Side-chain swaps in a minibinder against a DUF2087 protein

The starting design is a 93-residue minibinder that lays its second and third helices, and the long loop between them, against a DUF2087 domain-containing protein from Flavobacteriia.

Starting design: SLKEKIKELRKRTKELKEEVIKLAKGKATPLEILLIKLAVVFLNPDEGPVDENDEEYKLFGLNNEENDQKMTIDLLEFIIEILEKMVEKYKNQ

Target: MNEAEIWKQVEEFFVKNFDTEKNPPIETLLFLIGIQELGSGWQKYTKDDKINLIHIAVCRLLEPFGYYKFEGYDEEGWPKYEILENLPELKANEQQILMKKAIIQYFIDEDLLEKK

Predicted complex (target, then binder):
Amino acid sequence: MNEAEIWKQVEEFFVKNFDTEKNPPIETLLFLIGIQELGSGWQKYTKDDKINLIHIAVCRLLEPFGYYKFEGYDEEGWPKYEILENLPELKANEQQILMKKAIIQYFIDEDLLEKK
Amino acid sequence: SLKEKIKELRKRTKELKEEVIKLAKGKATPLEILLIKLAVVFLNPDEGPVDENDEEYKLFGLNNEENDQKMTIDLLEFIIEILEKMVEKYKNQ
Repeated sequence: MNEAEIWKQVEEFFVKNFDTEKNPPIETLLFLIGIQELGSGWQKYTKDDKINLIHIAVCRLLEPFGYYKFEGYDEEGWPKYEILENLPELKANEQQILMKKAIIQYFIDEDLLEKK
Repeated sequence: SLKEKIKELRKRTKELKEEVIKLAKGKATPLEILLIKLAVVFLNPDEGPVDENDEEYKLFGLNNEENDQKMTIDLLEFIIEILEKMVEKYKNQ
């Protein structure tokens, strides 16, 4: 099972659900994951929400890889994460590979991919 | 300019989001609601400079204003396509 084939299934999730012509930008997936992980804890968007959503999405995506540990919610209802390992200094292409791998794992863990 | 393109896309996104909410009448699926929330995030006045030391933002090159603007355009165009499909879906119900 190669990652490129699984990544196509992640993209096809959106085509199947919305009949889109465009593939989702990878950042769209990150923001969606952040919003999903914020859940019912979110009370109101601020101008910093974009940065905060990326932050919690990355934390959630890299938690299974040993970089972060979920620690509950802050007083505004945002997920908090403890840093277990510093993020690696990666080239741009290496960063994309890591984030795609993490997103793939998220879709598998959340049972979002077609089984057959 | 990229700023003018973003203003145009936000206006369109706002119009579509309001129409979807009106047409769906609470019948939006959980995934559709998630996409509407995403639209709301990108309708807020957008703030420009990012902390260049934010490790997560660095991972995507978003600590650069031009890259952030290009990402915003790509994202809004995708959201607009989604919202247009939702409008079409709920008009046919």

Binder helix 2 covers a hydrophobic patch that includes target Phe18, Phe31, Leu32 and Ile35. The loop reaches across target Lys50, Ile51 and His55, while helix 3 follows the target loop from Asp19 to Pro25. All structures and outcomes here are a computer model's view of the interface, not laboratory measurements. Each trial alters the parent sequence, meaning the best design so far, and swaps carry forward only when they improve on it.

Trial 1 makes p.Leu35Ile in helix 2, where the leucine touches target Phe18 and Leu32. The interface is predicted to become neither stronger nor weaker. Isoleucine keeps both partners, suggesting that the branching of this aliphatic side chain matters little.

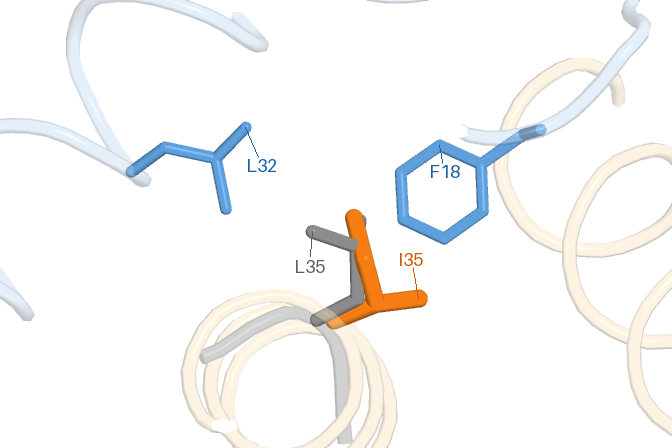
Binder p.Leu35Ile beside target Phe18 and Leu32, with the old side chain gray, the new one orange and target residues blue. The close-ups each come from a single predicted structure, whose polar contacts are dashed; only those that persist from model to model count as bonds in the text.

Trial 2 combines p.Leu35Tyr/p.Lys58Arg/p.Glu77Asp. Binder Leu35 meets target Phe18 and Leu32, binder Lys58 in the loop has no steady partner, and binder Glu77 in helix 3 forms a salt bridge with target Lys22. The modelled interaction is weaker than that of the parent sequence. The tyrosine adds target Phe14, which binder Phe78 loses, while the arginine only grazes target Gln95 and the aspartate gives up the salt bridge. Either aromatic crowding or the shorter acid could be responsible.

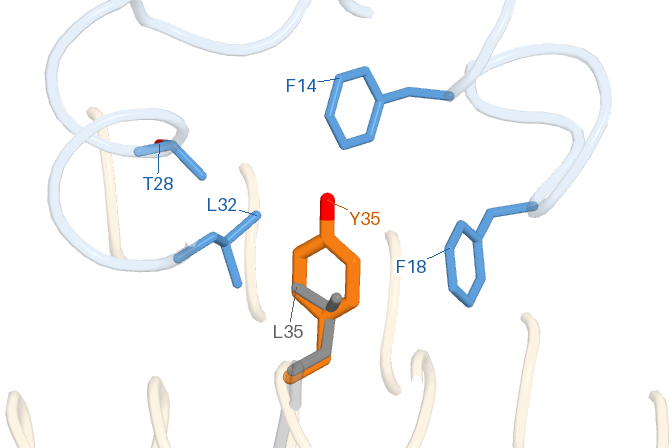
Binder p.Leu35Tyr with target Phe14, Phe18, Thr28 and Leu32.

Trial 3 makes p.Glu81Ile/p.Ile82Phe in helix 3. The glutamate hydrogen-bonds to the backbone of target Glu21 and Lys22, and the isoleucine touches target Phe18 and Thr20. This binder is predicted to stick worse than the parent sequence. Those hydrogen bonds disappear, and binder Phe82 meets target Phe18 while binder Glu32 and Leu35 lose it. The larger ring may displace helix 2, although neither swap is isolated.

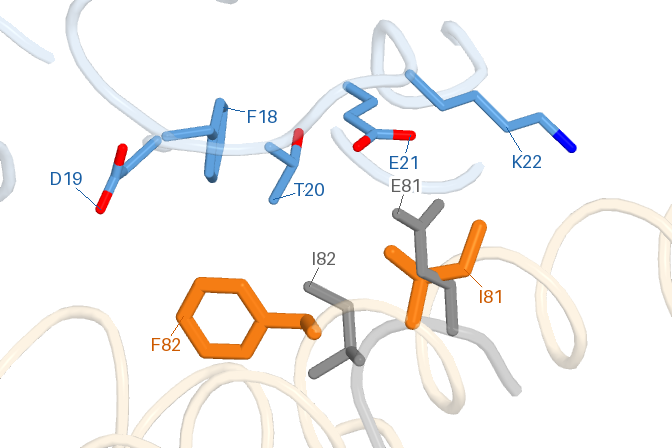
Binder p.Glu81Ile/p.Ile82Phe with target Phe18 through Lys22.

Trial 4 makes p.Phe78Tyr in helix 3, where the ring lies against target Phe14, Thr28 and the stretch from Lys22 to Pro25. Predicted affinity increases, and the swap joins the parent sequence. Tyrosine keeps these partners except Phe14. Its hydroxyl may suit the polar edge of the target loop, though no new hydrogen bond appears to explain the gain.

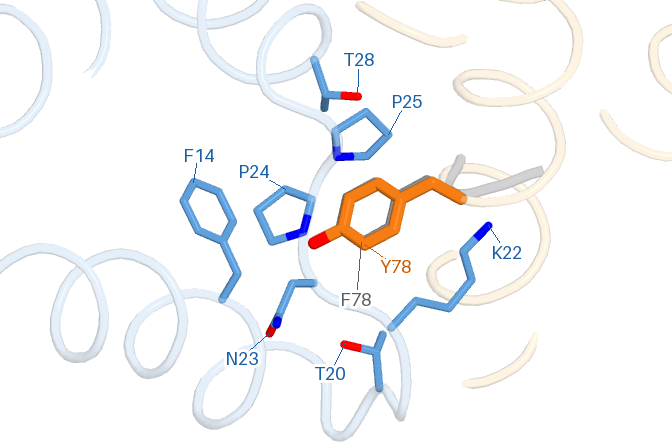
Binder p.Phe78Tyr with target Phe14, Lys22 through Pro25, and Thr28.

Trial 5 makes p.Asn44Ser in the loop, where asparagine touches target Lys44 and hydrogen-bonds to the backbone of target Tyr45. Recognition is expected to continue essentially unaltered. Serine keeps the hydrogen bond and leans on Tyr45 instead, so one small polar residue seems to stand in for the other.

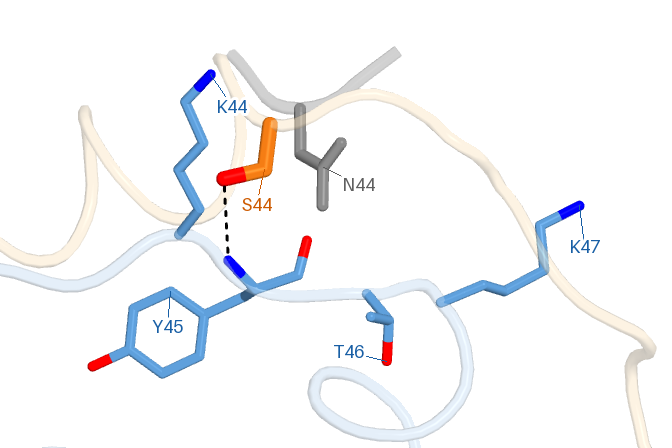
Binder p.Asn44Ser with target Lys44 through Lys47.

Trial 6 combines p.Ile21Trp/p.Ile36Tyr/p.Phe42Val. The isoleucines, in helices 1 and 2, touch target Trp42, and the helix 2 phenylalanine touches target Phe31 and Lys50. For this variant, computed binding deteriorates. None of the new side chains finds a steady partner. The aromatics may fit poorly or the branched valine may unsettle its helix, but their effects cannot be separated.

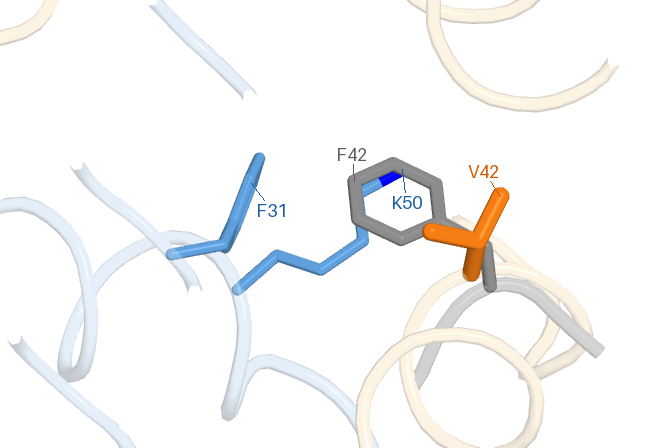
Binder p.Phe42Val with target Phe31 and Lys50.

Trial 7 makes p.Phe42Leu alone, replacing the same ring beside target Phe31 and Lys50. The modelled interface comes out about as strong as before. Leucine holds no steady target contact, which suggests that the ring's contacts are dispensable.

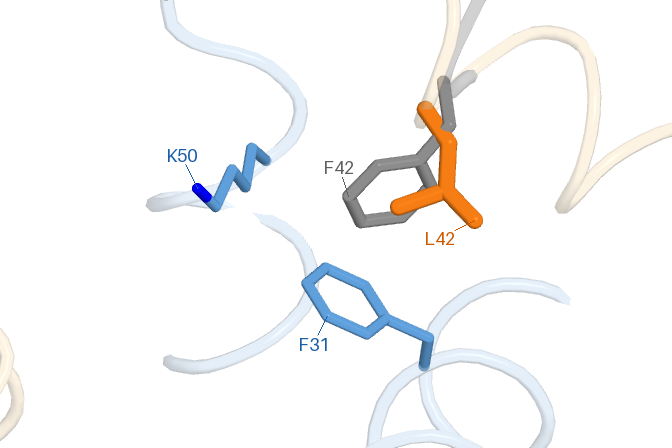
Binder p.Phe42Leu with target Phe31 and Lys50.

Trial 8 makes p.Phe42Met, again at the ring touching target Phe31 and Lys50. Carrying it, the binder forms a stronger predicted interaction than the parent sequence, and the swap is kept. Methionine has no steady partner in this model either, so the contacts do not explain the result. Its flexible chain may let the end of helix 2 settle more easily.

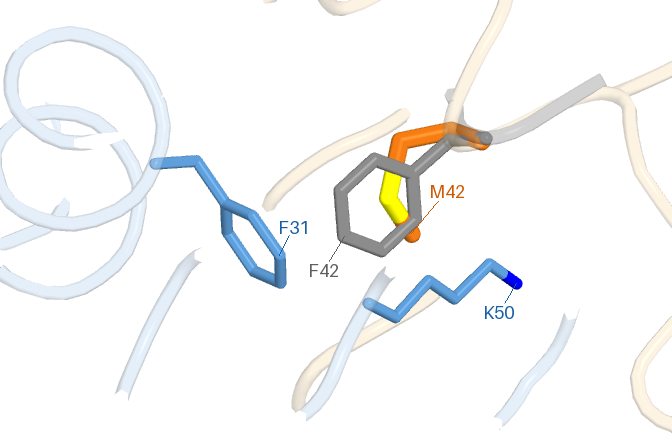
Binder p.Phe42Met with target Phe31 and Lys50.

Trial 9 combines p.Lys37Ile/p.Glu56Lys/p.Leu75Val. The helix 2 lysine touches target Ile35, the loop glutamate hydrogen-bonds to target His55, and the helix 3 leucine meets target Glu27 and Phe31. This binder is predicted to stick better than the parent sequence, and all three swaps carry forward. Binder Ile37 adds target Gly41, Trp42 and Tyr45, binder Lys56 hydrogen-bonds to target Asn52, and the valine keeps the leucine's partners. Binder Met42 now reaches target Phe31. Broader hydrophobic packing plausibly helps, but no single swap can take the credit.

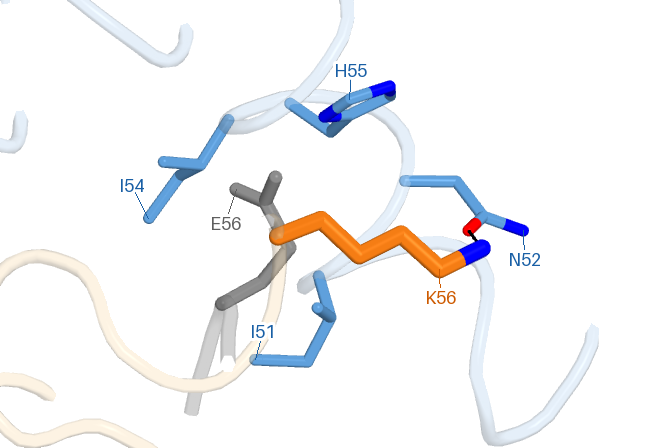
Binder p.Glu56Lys with target Ile51, Asn52, Ile54 and His55.

Trial 10 makes p.Leu38Pro, at a helix 2 leucine nestled among target Phe31, Leu32 and Ile35. Affinity is expected to decrease. Proline touches target Trp42 instead, and neighbouring contacts rearrange. Lacking a backbone amide hydrogen, it probably distorts the helix as well as vacating the hydrophobic patch.

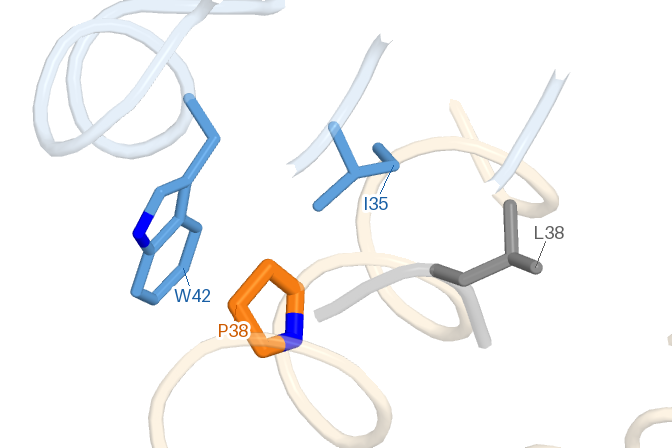
Binder p.Leu38Pro with target Ile35 and Trp42, the old binder laid onto the new pose.

Trial 11 makes p.Asn44Ser in the current parent sequence, whose asparagine hydrogen-bonds to the backbone of target Tyr45 and Thr46. Predicted recognition stays about the same. Serine keeps the Tyr45 bond and uses its own backbone to bond to target Lys50, apparently an even trade.

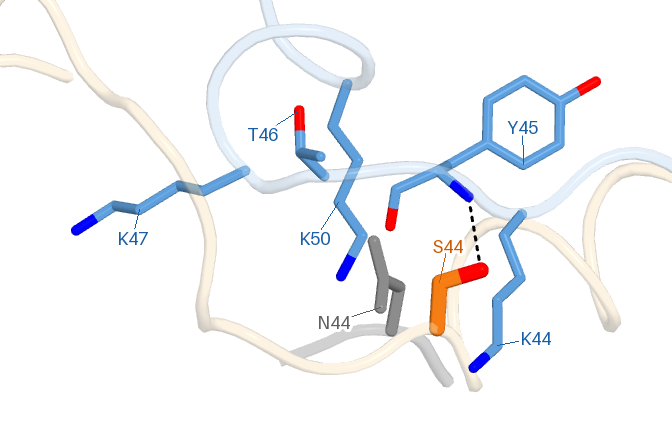
Binder p.Asn44Ser with target Tyr45, Thr46 and Lys50.

Trial 12 makes p.Glu81Ala, where the glutamate now hydrogen-bonds to target Thr20 and touches target Lys22. Modelled binding persists largely unchanged. Alanine merely brushes Lys22, so the lost hydrogen bond seems to be worth little, perhaps because water can replace it.

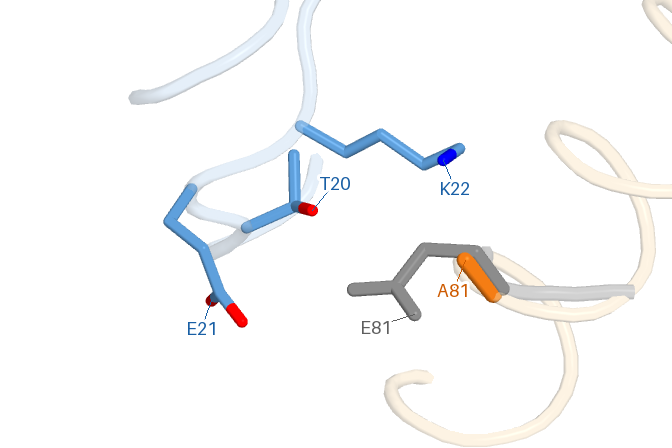
Binder p.Glu81Ala with target Thr20, Glu21 and Lys22.

Trial 13 pairs p.Asn44Ser/p.Asp68Tyr. The asparagine bonds to the backbone of target Tyr45 and Thr46, and the helix 3 aspartate forms a salt bridge with target Lys50. The interface is predicted to become stronger, and both swaps are kept. Serine behaves as in trial 11, tyrosine lies against target Lys47 and Ile51, and binder Lys56 gains a salt bridge with target Asp48. Because serine alone is neutral on this parent sequence, the tyrosine probably supplies the gain, its broad ring outweighing the lost charge pair.

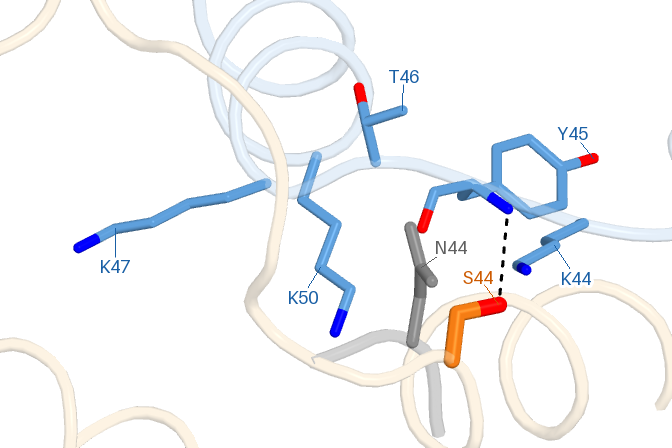
Binder p.Asn44Ser with target Lys44 through Lys47 and Lys50.

Trial 14 combines p.Pro45Glu/p.Asp74Glu/p.Tyr78Phe. The loop proline skims target Tyr45, Lys47 and Lys50. In helix 3, the aspartate touches target Pro25, and the tyrosine covers target Phe18, Thr28 and Lys22 through Pro25. The computed interaction is weaker than that of the parent sequence. Binder Glu45 stays peripheral, binder Glu74 approaches the like-charged target Glu27, and the phenylalanine trades target Phe18 for Phe14. Repulsion and the reversal of trial 4 may both contribute.

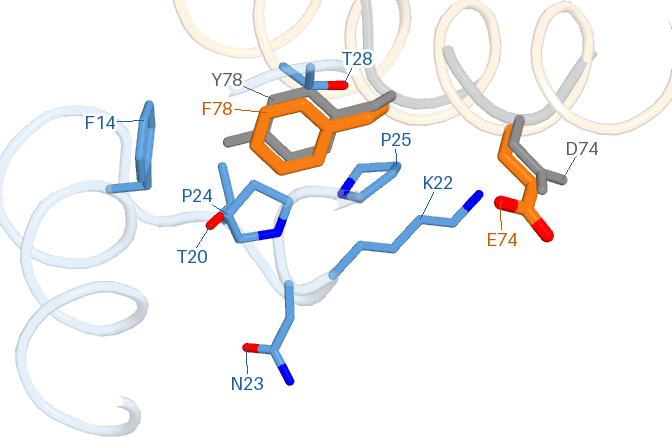
Binder p.Asp74Glu/p.Tyr78Phe with target Phe14, Lys22 through Pro25, and Thr28.

Trial 15 pairs p.Leu35Tyr/p.Tyr68Val. Binder Leu35 touches target Phe18, and binder Tyr68 touches target Lys47 and Ile51. This binder is expected to stick worse than the parent sequence. The new tyrosine adds target Leu32, but the valine has no lasting contact. Losing the ring at binder position 68 is a likely cost, although tyrosine at 35 also features in the predicted decline of trial 2.

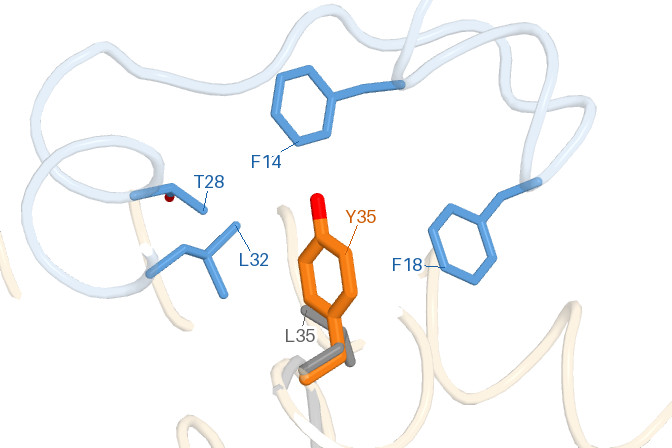
Binder p.Leu35Tyr with target Phe14, Phe18, Thr28 and Leu32.

Trial 16 pairs p.Leu38Lys/p.Glu77Leu. Binder Leu38 sits among target Phe31, Leu32 and Ile35, while binder Glu77 now only grazes target Lys22. Predicted affinity decreases sharply. The lysine occupies the same patch and hydrogen-bonds to the backbone of target Thr28, and the new leucine finds no steady partner. Burying a charge among hydrophobic residues is the likeliest cause, though that swap is not tested alone.

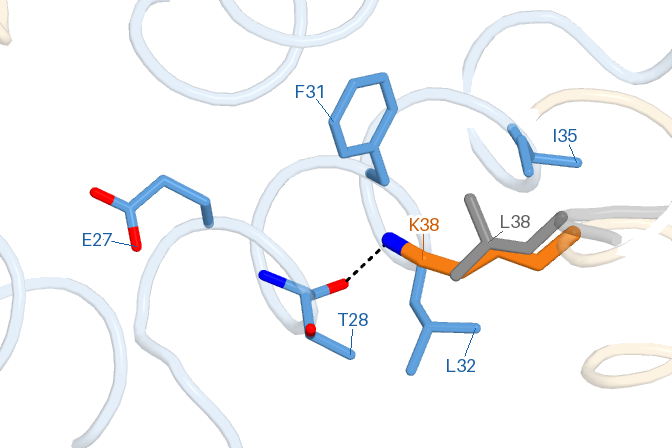
Binder p.Leu38Lys with target Thr28, Phe31, Leu32 and Ile35.

Trial 17 makes p.Glu81Ser, replacing the glutamate that bonds to target Thr20 and touches target Lys22. Recognition is predicted to continue much as before. Like alanine, serine scarcely reaches Lys22, again suggesting that this position does not need a long acidic side chain.

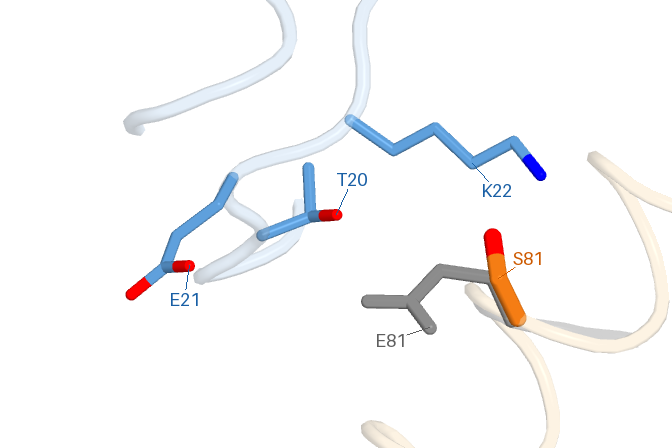
Binder p.Glu81Ser with target Thr20, Glu21 and Lys22.

Trial 18 combines p.Leu31Phe/p.Asp46Glu/p.Asp74His. The helix 2 leucine touches target Phe13, Asn17 and Phe18. Binder Asp46 in the loop meets target Lys47 and forms a salt bridge with target Lys50, and binder Asp74 touches target Pro25. For this variant, modelled binding deteriorates. The phenylalanine loses Asn17, the glutamate keeps the bridge but loses Lys47, and the histidine hardly reaches Pro25. Several small losses of fit may add up.

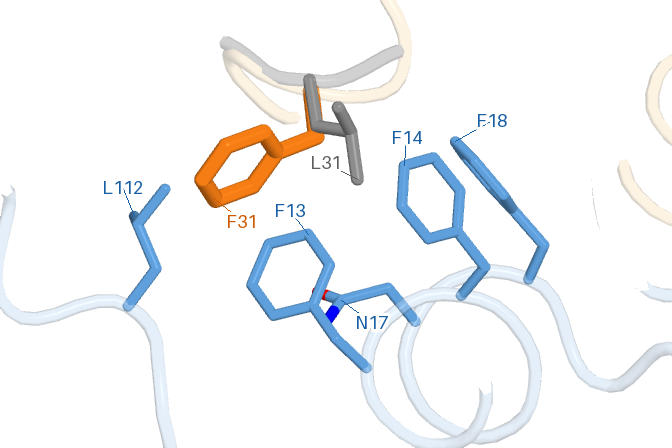
Binder p.Leu31Phe with target Phe13, Phe14, Asn17 and Phe18.

Trial 19 makes p.Asp46Ala/p.Phe60Tyr/p.Leu62Ala in the loop. The aspartate pairs with target Lys50, and the leucine touches target Ile51. The phenylalanine meets target Leu30, Ile54 and Met99, with its backbone bonded to target Gln95. The interface is predicted to become weaker. The salt bridge disappears, and the tyrosine gains target Val58 but loses Met99 and the Gln95 bond, while binder Ala62 still reaches Ile51. The missing charge pair and a hydroxyl in hydrophobic surroundings are both plausible costs.

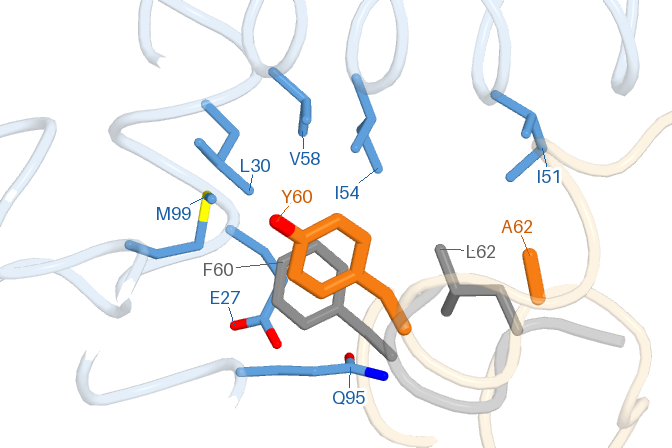
Binder p.Phe60Tyr/p.Leu62Ala with target Leu30, Ile51, Ile54, Val58, Gln95 and Met99.

The best design overall comes from trial 13 and carries p.Lys37Ile/p.Phe42Met/p.Asn44Ser/p.Glu56Lys/p.Asp68Tyr/p.Leu75Val/p.Phe78Tyr. Its predicted binding is far better than that of the starting design, and its interface is modelled with confidence.

Final design: SLKEKIKELRKRTKELKEEVIKLAKGKATPLEILLIILAVVMLSPDEGPVDENDEKYKLFGLNNEENYQKMTIDVLEYIIEILEKMVEKYKNQ

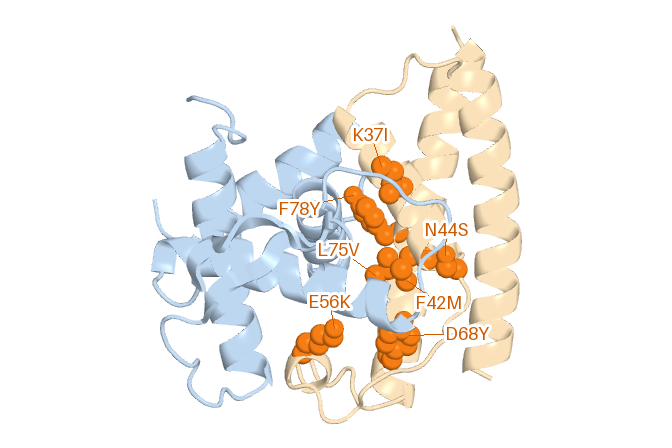
The whole final complex, with the target pale blue, the binder pale orange and side chains that differ from the start as orange spheres.

Against this target, the predictions favor an aliphatic face on helix 2, with binder Leu31, Leu35 and Leu38 covering target Phe18, Phe31, Leu32 and Ile35, and methionine at binder position 42. On helix 3 they favor tyrosine at 78, against the target loop around Pro24, and tyrosine at 68, against target Lys47 and Ile51. Binder Ile37, Lys56 and Val75 are favored as a group. The best design also retains binder Asp46 opposite target Lys50 and binder Phe60 beside target Leu30 and Met99, though neither is tested alone. Binder position 35 tolerates isoleucine, 44 takes asparagine or serine, and 81 accepts alanine or serine.

The predictions disfavor proline at binder position 38 and probably a buried charge there too. With less certainty, because those swaps come in combinations, they argue against aromatic rings at binder positions 31, 35 and 82, valine at 68, and a longer acid at 74 beside target Glu27.